# Tuning a helical minibinder against a DUF4279 protein

The starting design is a 73-residue minibinder, an opening loop followed by two helices, that lies across the strands of a DUF4279 domain-containing protein from Bacillaceae. All structures and binding effects here are computed, not measured.

Target sequence: MLKDTVQIRFSLAADEWPIDEFIEKIGDIATETYKNGDIFVRSTREMQRFETVWTIKSEVMKIEYAGDEDMQFFESIIAPLRPHIELINHYKEKYQITPIFFAHYRFYWAQTPGMRLYPEIITFAHQIGAIIDVYLDKIIDDEENE

Starting design: SVVDEYGHPASPAVIKMLEDEADETEAKLAEAKAAGDDSKESKKMIKFLEKRIKKLDKMFDDYTALYLEEKAQ

Modelled complex:
Amino acid sequence: MLKDTVQIRFSLAADEWPIDEFIEKIGDIATETYKNGDIFVRSTREMQRFETVWTIKSEVMKIEYAGDEDMQFFESIIAPLRPHIELINHYKEKYQITPIFFAHYRFYWAQTPGMRLYPEIITFAHQIGAIIDVYLDKIIDDEENE
Amino acid sequence: SVVDEYGHPASPAVIKMLEDEADETEAKLAEAKAAGDDSKESKKMIKFLEKRIKKLDKMFDDYTALYLEEKAQ
């Protein structure tokens, strides 16, 4: 059974910044890191990373449409960050990093569900000056439209 | 930034999400092809995944170009 899902990402990105130093201080909690100029392969194309990025991604989580589940979705990312607000702000301010939460919603059905940003989420994002970005990905079988 | 066609601003986060989504979709396509199921449902799924991969690749390229152009200003 296809269910609507969400995955939350938190990223710190800038052109150049001492990501290895940051990793040593915050610990081994990142899901993915890369440096500006790193080579990666997209399909058969070699490409270069154009920024230095540190990211935590949540698991892909099923949306059950329970009352407070948006709080649970973000908590999986906020919890490991909470002890490090001062560290994150130090690097943010020194290297002009933009912290960003990116919520990727996948919808397989016609009706788009609502999203609720609880005060705890808003307060945390404010404490580190993070953007909350939401991407609504409506995944529809194109054969129904042809 | 202007994102009339896709409905979201260019950003490193959306670009990376598109990369990951395309990788996941290619893996699903490979799995579906390897299953060897000739049913109408399987053929329909394969066509859908192929079309989605093309869309994701185009969006990745378009957002990347737009973001780098904006960054250079």
């Amino acid at each position: 059974m296809l269910k609507d899902t969400v995955q939350i990402r938190f990223s710190l990105a800038a052109d150049e910044w001492p990501i290895d130093e940051f990793i040593e201080k915050i610990g081994d909690i990142a899901t993915e890191t890369y440096k500006n100029g790193d080579i990666f392969v997209r399909s058969t194309r070699e490409m270069q990373r154009f920024e230095t990025v540190w990211t935590i991604k949540s698991e892909v989580m099923k949306i059950e449409y329970a009352g407070d589940e948006d709080m649970q979705f973000f908590e999986s990312i906020i919890a490991p960050l909470r002890p490090h607000i001062e560290l994150i702000n130090h690097y943010k301010e020194k290297y002009q990093i933009t912290p960003i939460f990116f919520a990727h919603y996948r919808f397989y059905w016609a009706q788009t569900p609502g999203m609720r940003l609880y005060p705890e989420i808003i307060t945390f994002a404010h404490q580190i000056g993070a953007i909350i970005d939401v991407y609504l990905d409506k995944i529809i079988d194109d054969e129904e439209n042809e | 930034s202007v994102v009339d066609e896709y409905g979201h601003p260019a950003s490193p986060a959306v670009i990376k999400m598109l990369e990951d989504e395309a990788d996941e979709t290619e893996a699903k396509l490979a799995e579906a092809k390897a299953a060897g199921d000739d049913s109408k449902e399987s053929k329909k799924m394969i066509k859908f995944l192929e079309k989605r991969i093309k869309k994701l690749d185009k969006m990745f390229d378009d957002y990347t170009a737009l973001y780098l152009e904006e960054k250079a200003q």

On the binder's first helix, A13, V14 and M17 gather around target F102, while K16, E19, D20, E21 and E24 form salt bridges. On the second, F48 meets target I139, F60 rests against target F40 and M47, and Y67 and L68 flank target F50.

Each trial alters the best design so far, called the reference. Residues belong to the binder unless marked as the target's.

## Trial 1

If the binder takes on E to D at position 26, F to L at position 48 and F to Y at position 60, its engagement with the target will likely be preserved. L48 touches target I140 instead of I139, and Y60 keeps target M47 while trading F40 for R42. Both remain bulky enough to pack, which may explain the tie. The reference stands.

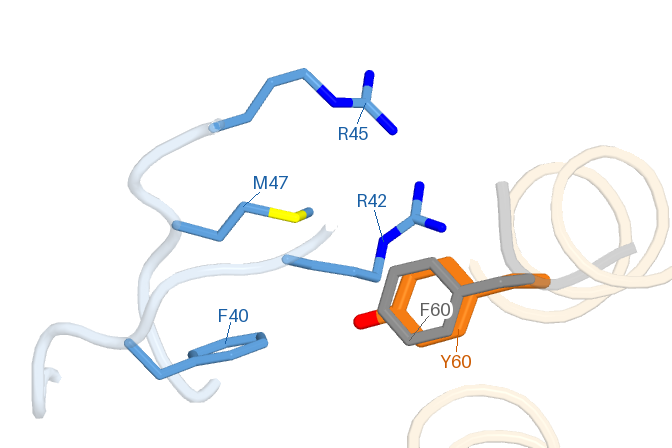
F to Y at position 60 beside target F40, R42, R45 and M47, with the old side chain gray, the new one orange and target residues blue. In every panel, a dashed line is a polar contact in that particular model; the text follows the consensus of the predictions, so the two can differ.

## Trial 2

Carrying P to D at position 12, E to Q at position 26 and R to E at position 52, the binder is probably a stronger binder than the reference.

At the start of the first helix, P12 only grazes target E51. D12 forms a salt bridge with target R49 and backbone-mediated hydrogen bonds with target Y34, F50 and E51. Unlike proline, aspartate offers both a charge and a backbone NH. That network plausibly outweighs the salt bridge to target D137 lost at position 52, while Q26 makes no lasting contact. All three substitutions enter the new reference.

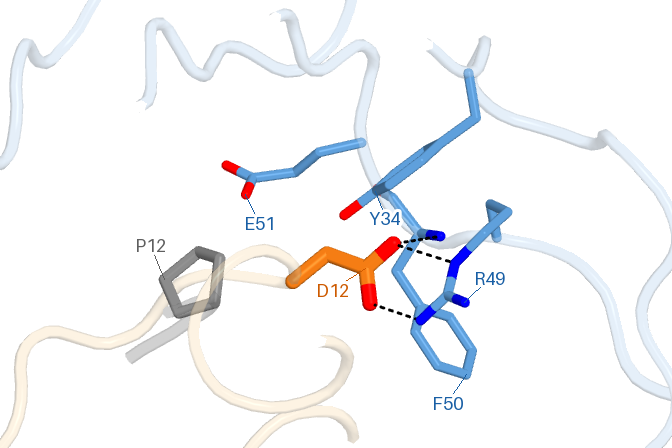
P to D at position 12, with target Y34, R49, F50 and E51.

## Trial 3

The model suggests that V to F at position 14, E to A at position 31 and E to R at position 52 leave affinity about where it was. F14 touches target F102 as valine does, and position 31 stays off the interface. R52 regains the bridge to target D137 but sits near positive target R106, so attraction and repulsion may cancel. Nothing carries forward.

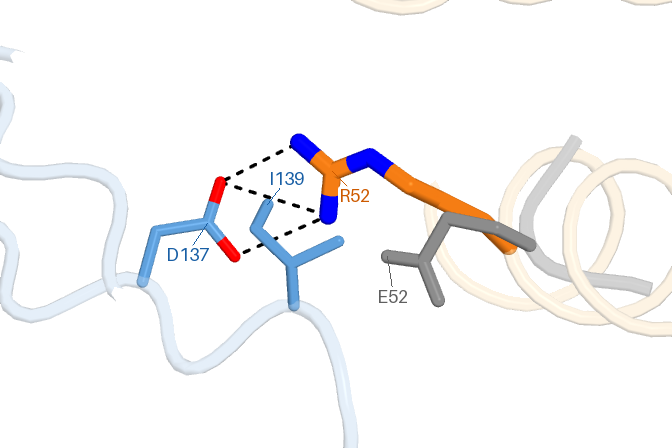
E to R at position 52, with target D137 and I139.

## Trial 4

Our model suggests that D to P at position 12, E to R at position 52 and F to L at position 60 hinder recognition of the target. Proline gives up the aspartate's polar network, and L60 keeps target R42 but loses target F40 and M47. The restored bridge from R52 to target D137 apparently cannot compensate.

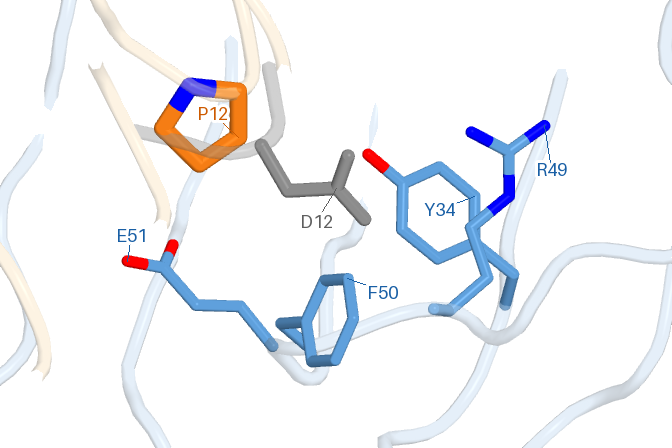
D to P at position 12, with target Y34, R49, F50 and E51.

## Trial 5

Now, when it comes to V to F at position 14, I to F at position 15 and K to Q at position 16, predicted binding gets much worse. The new rings keep the old partners, target F102 and F50. Q16 replaces a salt bridge to target E32 with hydrogen bonds to target E32 and T55. Since F14 appears tolerated in trial 3, the lost charge or the bulk at position 15 is the likelier cause.

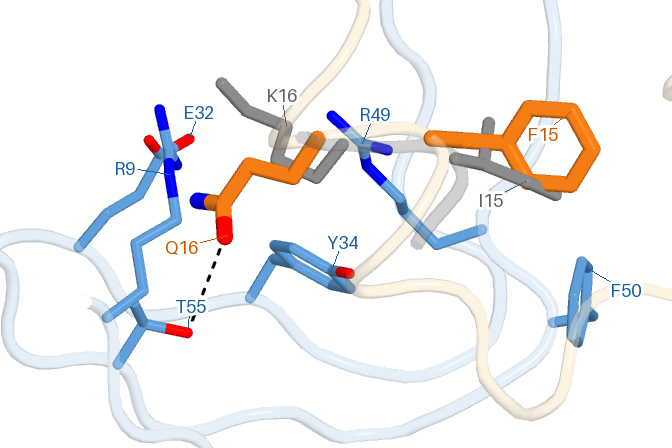
K to Q at position 16 and I to F at position 15, with target E32, Y34, F50 and T55.

## Trial 6

Together, K to G at position 44, F to L at position 48 and L to K at position 49 are likely a setback. In this reference, F48 lies along target I139, I140 and D141, whereas L48 only brushes target L2 and I139. Leucine appears tolerated in trial 1, so its companions may matter. Neither holds the target, but glycine and a new charge could unsettle the second helix.

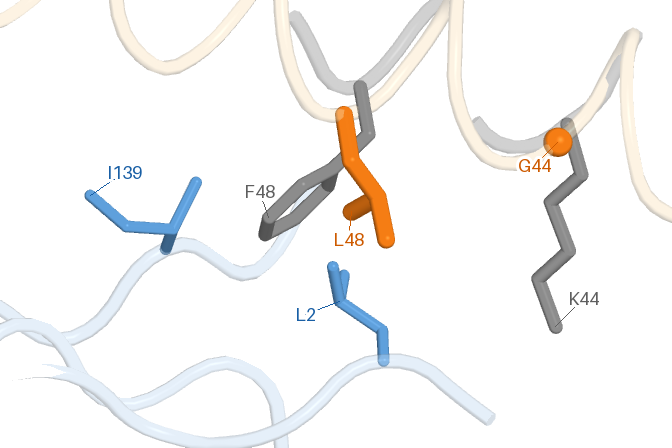
F to L at position 48 and K to G at position 44, with target L2 and I139 and the old binder overlaid on the new pose.

## Trial 7

If the binder takes on E to N at position 24, E to Q at position 52 and K to E at position 71, its engagement will likely be severely impaired. Q52 still touches target I139, but the salt bridges from E24 to target R106 and from K71 to target D15 vanish, and the binder shifts. These charge pairs may help hold it in register.

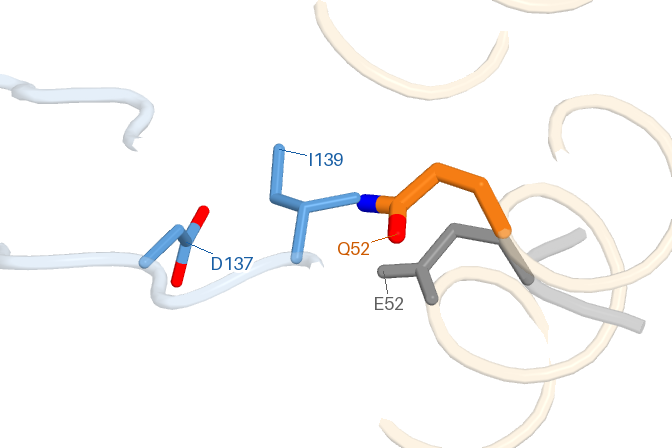
E to Q at position 52, with target D137 and I139.

## Trial 8

Carrying D to Y at position 12, V to T at position 14 and E to D at position 24, the binder is probably far weaker than the reference. It settles differently, with Y12 against target A13, V53 and I100, away from the aspartate's partners. T14 loses target F102, and D24, perhaps too short, loses the bridge to target R106.

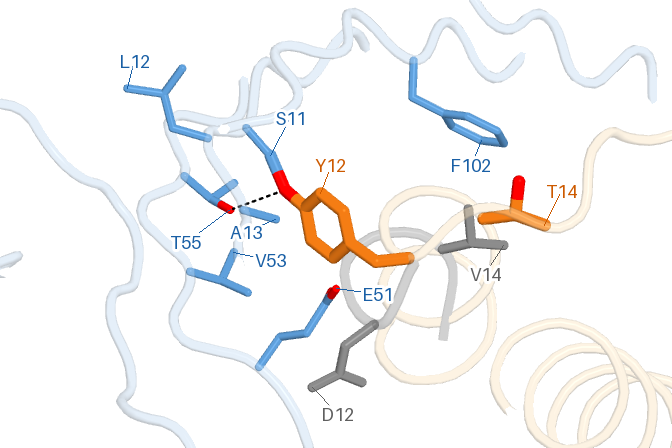
D to Y at position 12 and V to T at position 14, with target A13, E51, V53 and F102.

## Trial 9

The model suggests that D to P at position 12, M to A at position 17 and F to L at position 60 leave affinity much lower than before. The losses at positions 12 and 60 echo trial 4. In addition, A17 retains target F102 but gives up methionine's reach to target R9, H104 and Y135, so several parts of the interface thin at once.

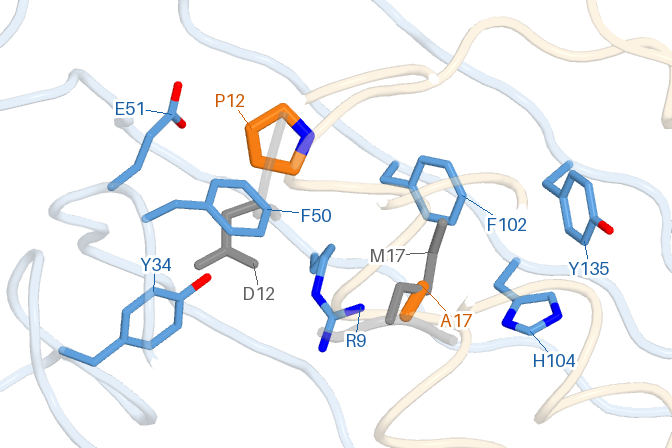
D to P at position 12 and M to A at position 17, with target R9, E51, F102, H104 and Y135.

## Trial 10

Our model suggests that D to L at position 12, L to M at position 18 and F to Y at position 48 greatly hinder recognition. Leucine cannot reproduce the aspartate's salt bridge and only skims target A13 and E51. M18 loses target Y135, and Y48 leaves the target loop around I140. The whole binder moves, so some losses may be indirect.

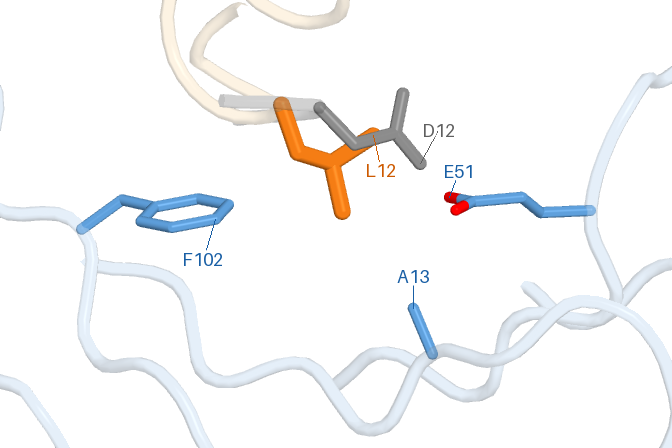
D to L at position 12, with target A13, E51 and F102 and the old binder overlaid on the new pose.

## Trial 11

When it comes to A to P at position 13, F to V at position 60 and Y to F at position 67, predicted binding gets worse. P13 adds contact with target S11, A13 and V53, and F67 keeps target F50. V60, however, loses target F40, R42 and M47 altogether. That vacated patch, or strain from proline in the helix, may outweigh the gains.

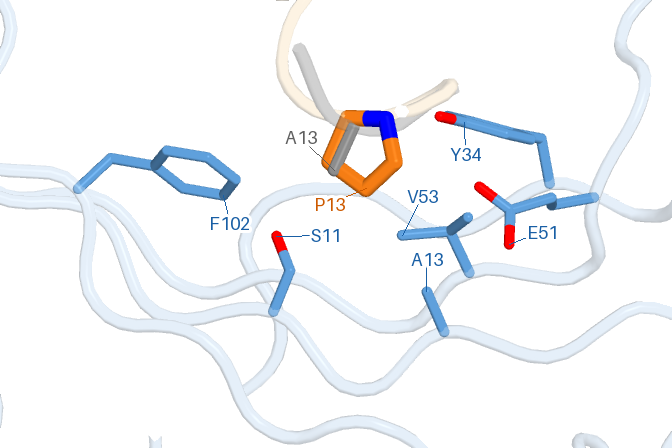
A to P at position 13, with target S11, A13, V53 and F102.

## Trial 12

Combining P to K at position 9, D to P at position 12 and F to L at position 60 is likely a major setback. In the opening loop, P9 nestles against target I100 and D133, while flexible K9 finds no stable partner. With the D12 network gone and packing at position 60 reduced, the binder changes position, perhaps for lack of anchors.

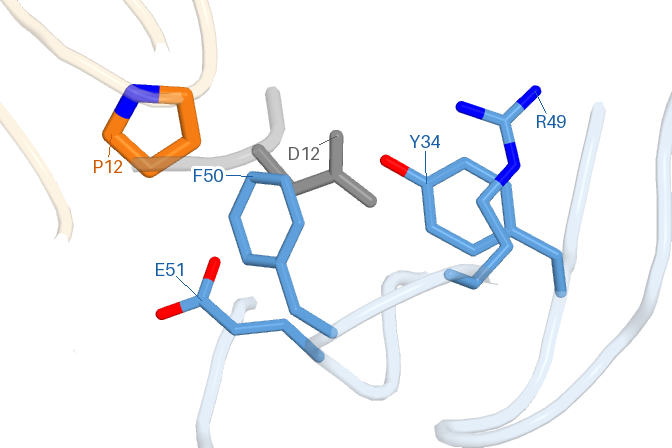
D to P at position 12, with target Y34, R49, F50 and E51.

## Trial 13

If the binder takes on D to N at position 12, L to E at position 18 and D to A at position 20, its engagement will likely be badly impaired. The variant cannot be placed reliably, so its contacts are unknown. In the reference, D12 pairs with target R49, D20 pairs with target R9 and K57, and L18 touches target Y135. Removing those charges while making a hydrophobic site acidic could undermine docking.

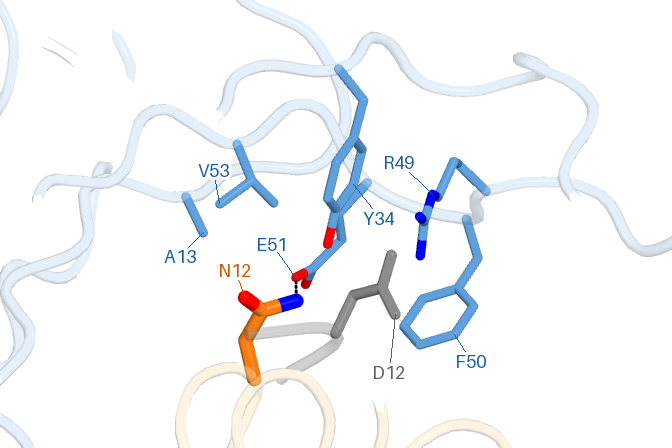
D to N at position 12, with target Y34, R49, F50 and E51.

## Trial 14

Carrying V to F at position 14, M to A at position 17 and K to E at position 33, the binder is probably stronger than the reference.

F14 spans target F102 and H104, both previously covered by M17, while A17 keeps only target R9. E33 lies off the interface. Elsewhere, D23 gains a salt bridge to target R42 and K28 meets target Y108. Neither F14 nor A17 comes with a gain in earlier combinations, so alanine may be making room for the ring, though no trial isolates the pair. This design becomes the reference.

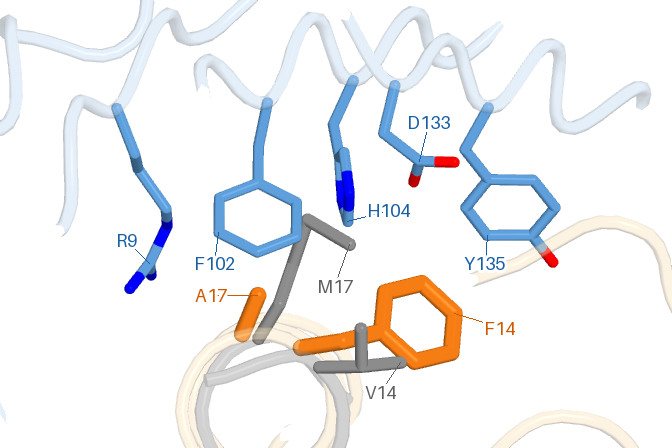
M to A at position 17 and V to F at position 14, with target R9, F102, H104 and Y135.

## Trial 15

The model suggests that A to V at position 13, E to R at position 52 and T to I at position 64 leave affinity far lower than before. V13 keeps target F102, I64 adds target M47, and R52 bridges to target D137 where this reference's E52 pairs with target R106. These contacts hardly explain so large a drop. Valine's bulk may nudge the helix, since F14 loses target H104 and S11 loses target E51.

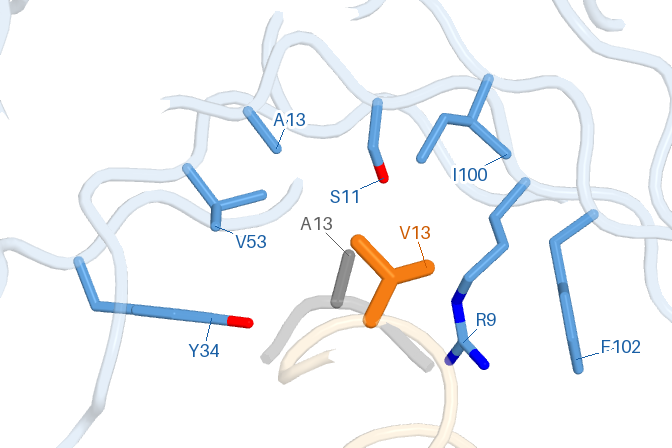
A to V at position 13, with target S11, V53, I100 and F102.

## Trial 16

Our model suggests that A to V at position 13, Q to E at position 26 and F to L at position 60 sharply hinder recognition. V13 meets target S11 and V53 instead of F102, and F14 again loses target H104. L60 sheds target F40 and M47. A new salt bridge from E26 to target R42 seems insufficient to offset the disrupted packing.

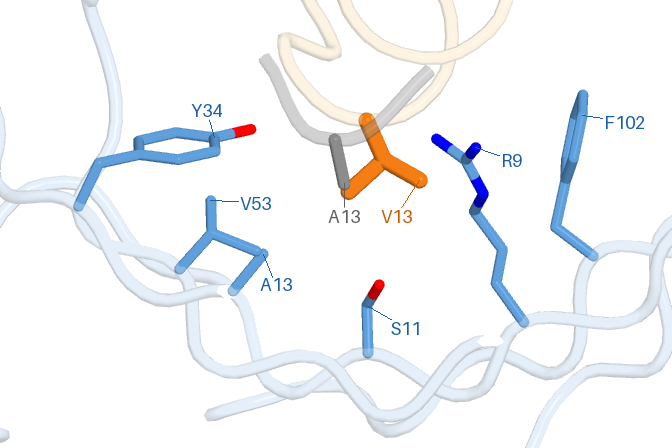
A to V at position 13, with target S11, V53 and F102.

## Trial 17

With V to P at position 2, A to V at position 13 and T to I at position 64, predicted binding gets much worse. Position 2 stays clear of the target, I64 trades target F50 for M47, and V13 again turns toward target S11 and V53. Every V13 variant loses the contacts from P9, S11 and F14 to target D133, E51 and H104, respectively. That points to crowding, although V13 is never tested alone.

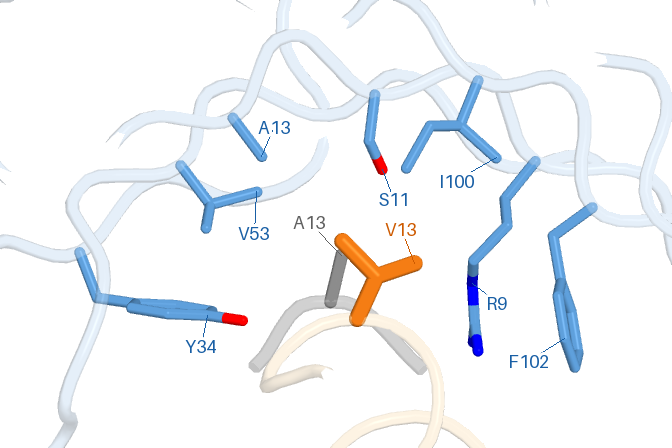
A to V at position 13, with target S11, V53, I100 and F102.

## Trial 18

Together, M to L at position 45, F to H at position 48 and L to V at position 49 are likely a large setback. M45 fits among target L2, W109 and I140, while L45 reaches only target Y108. H48 hydrogen-bonds to target D137 but abandons target I140, D141 and E144, and V49 loses already faint contacts. A hydrophobic cluster appears to come apart.

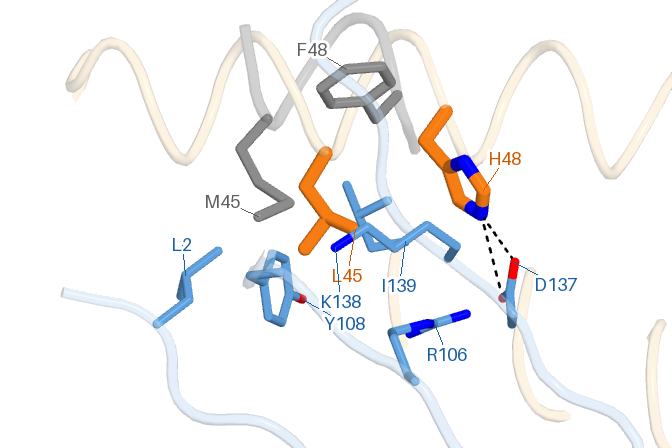
F to H at position 48 and M to L at position 45, with target L2, Y108, D137 and I139 and the old binder overlaid on the new pose.

## Trial 19

If the binder takes on D to E at position 12, F to Y at position 14 and F to W at position 48, its engagement will likely be greatly impaired. E12 keeps a hydrogen bond to target Y34 but loses the bridge to target R49 and sits near negative target E51. Y14 swaps target H104 for Y135, and W48 merely grazes target I140. Each substitution keeps similar chemistry but adds size, suggesting that fit matters too.

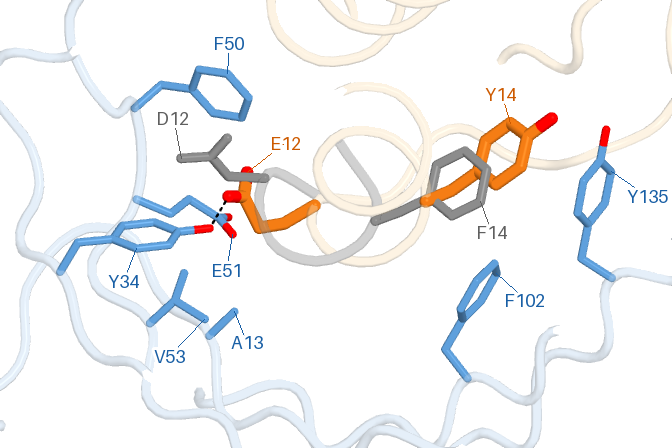
D to E at position 12 and F to Y at position 14, with target Y34, F50, E51, F102 and Y135.

## What this target wants

The best design comes from trial 14, with a confidently modelled interface and better predicted binding than the start. It carries D12, Q26 and E52 from trial 2, plus F14, A17 and E33.

Final design: SVVDEYGHPASDAFIKALEDEADETQAKLAEAEAAGDDSKESKKMIKFLEKEIKKLDKMFDDYTALYLEEKAQ

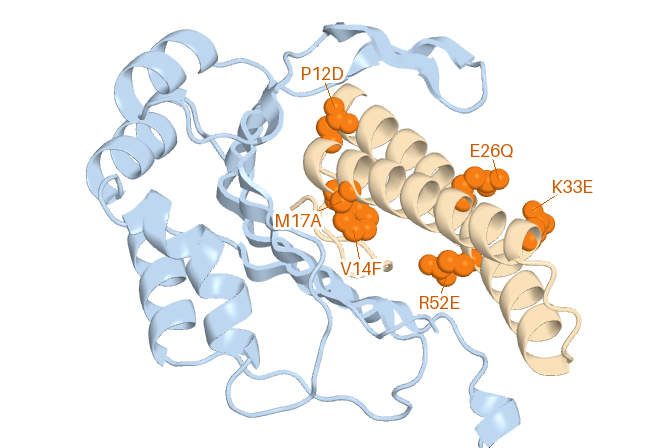
The final complex, with the target pale blue, the binder pale orange and side chains that differ from the start as orange spheres.

The predictions most consistently favor a short, acidic aspartate at position 12, facing target Y34, R49, F50 and E51. Next to it, they favor a small alanine at 13 and phenylalanine at 14 paired with alanine at 17, over target R9, F102 and H104.

Around that center, they favor matched charges: K16 with target E32, D20 with target R9 and K57, E24 with target R106, and K71 with target D15. They also favor hydrophobic support, with M45 and F48 by target I140 and an aromatic ring at 60 by target M47.

Because substitutions always come in groups, individual roles remain inferences. Still, the predictions argue against replacing D12 or P9, putting valine at 13, removing those salt bridges or shrinking the side chain at 60, even when new contacts appear elsewhere.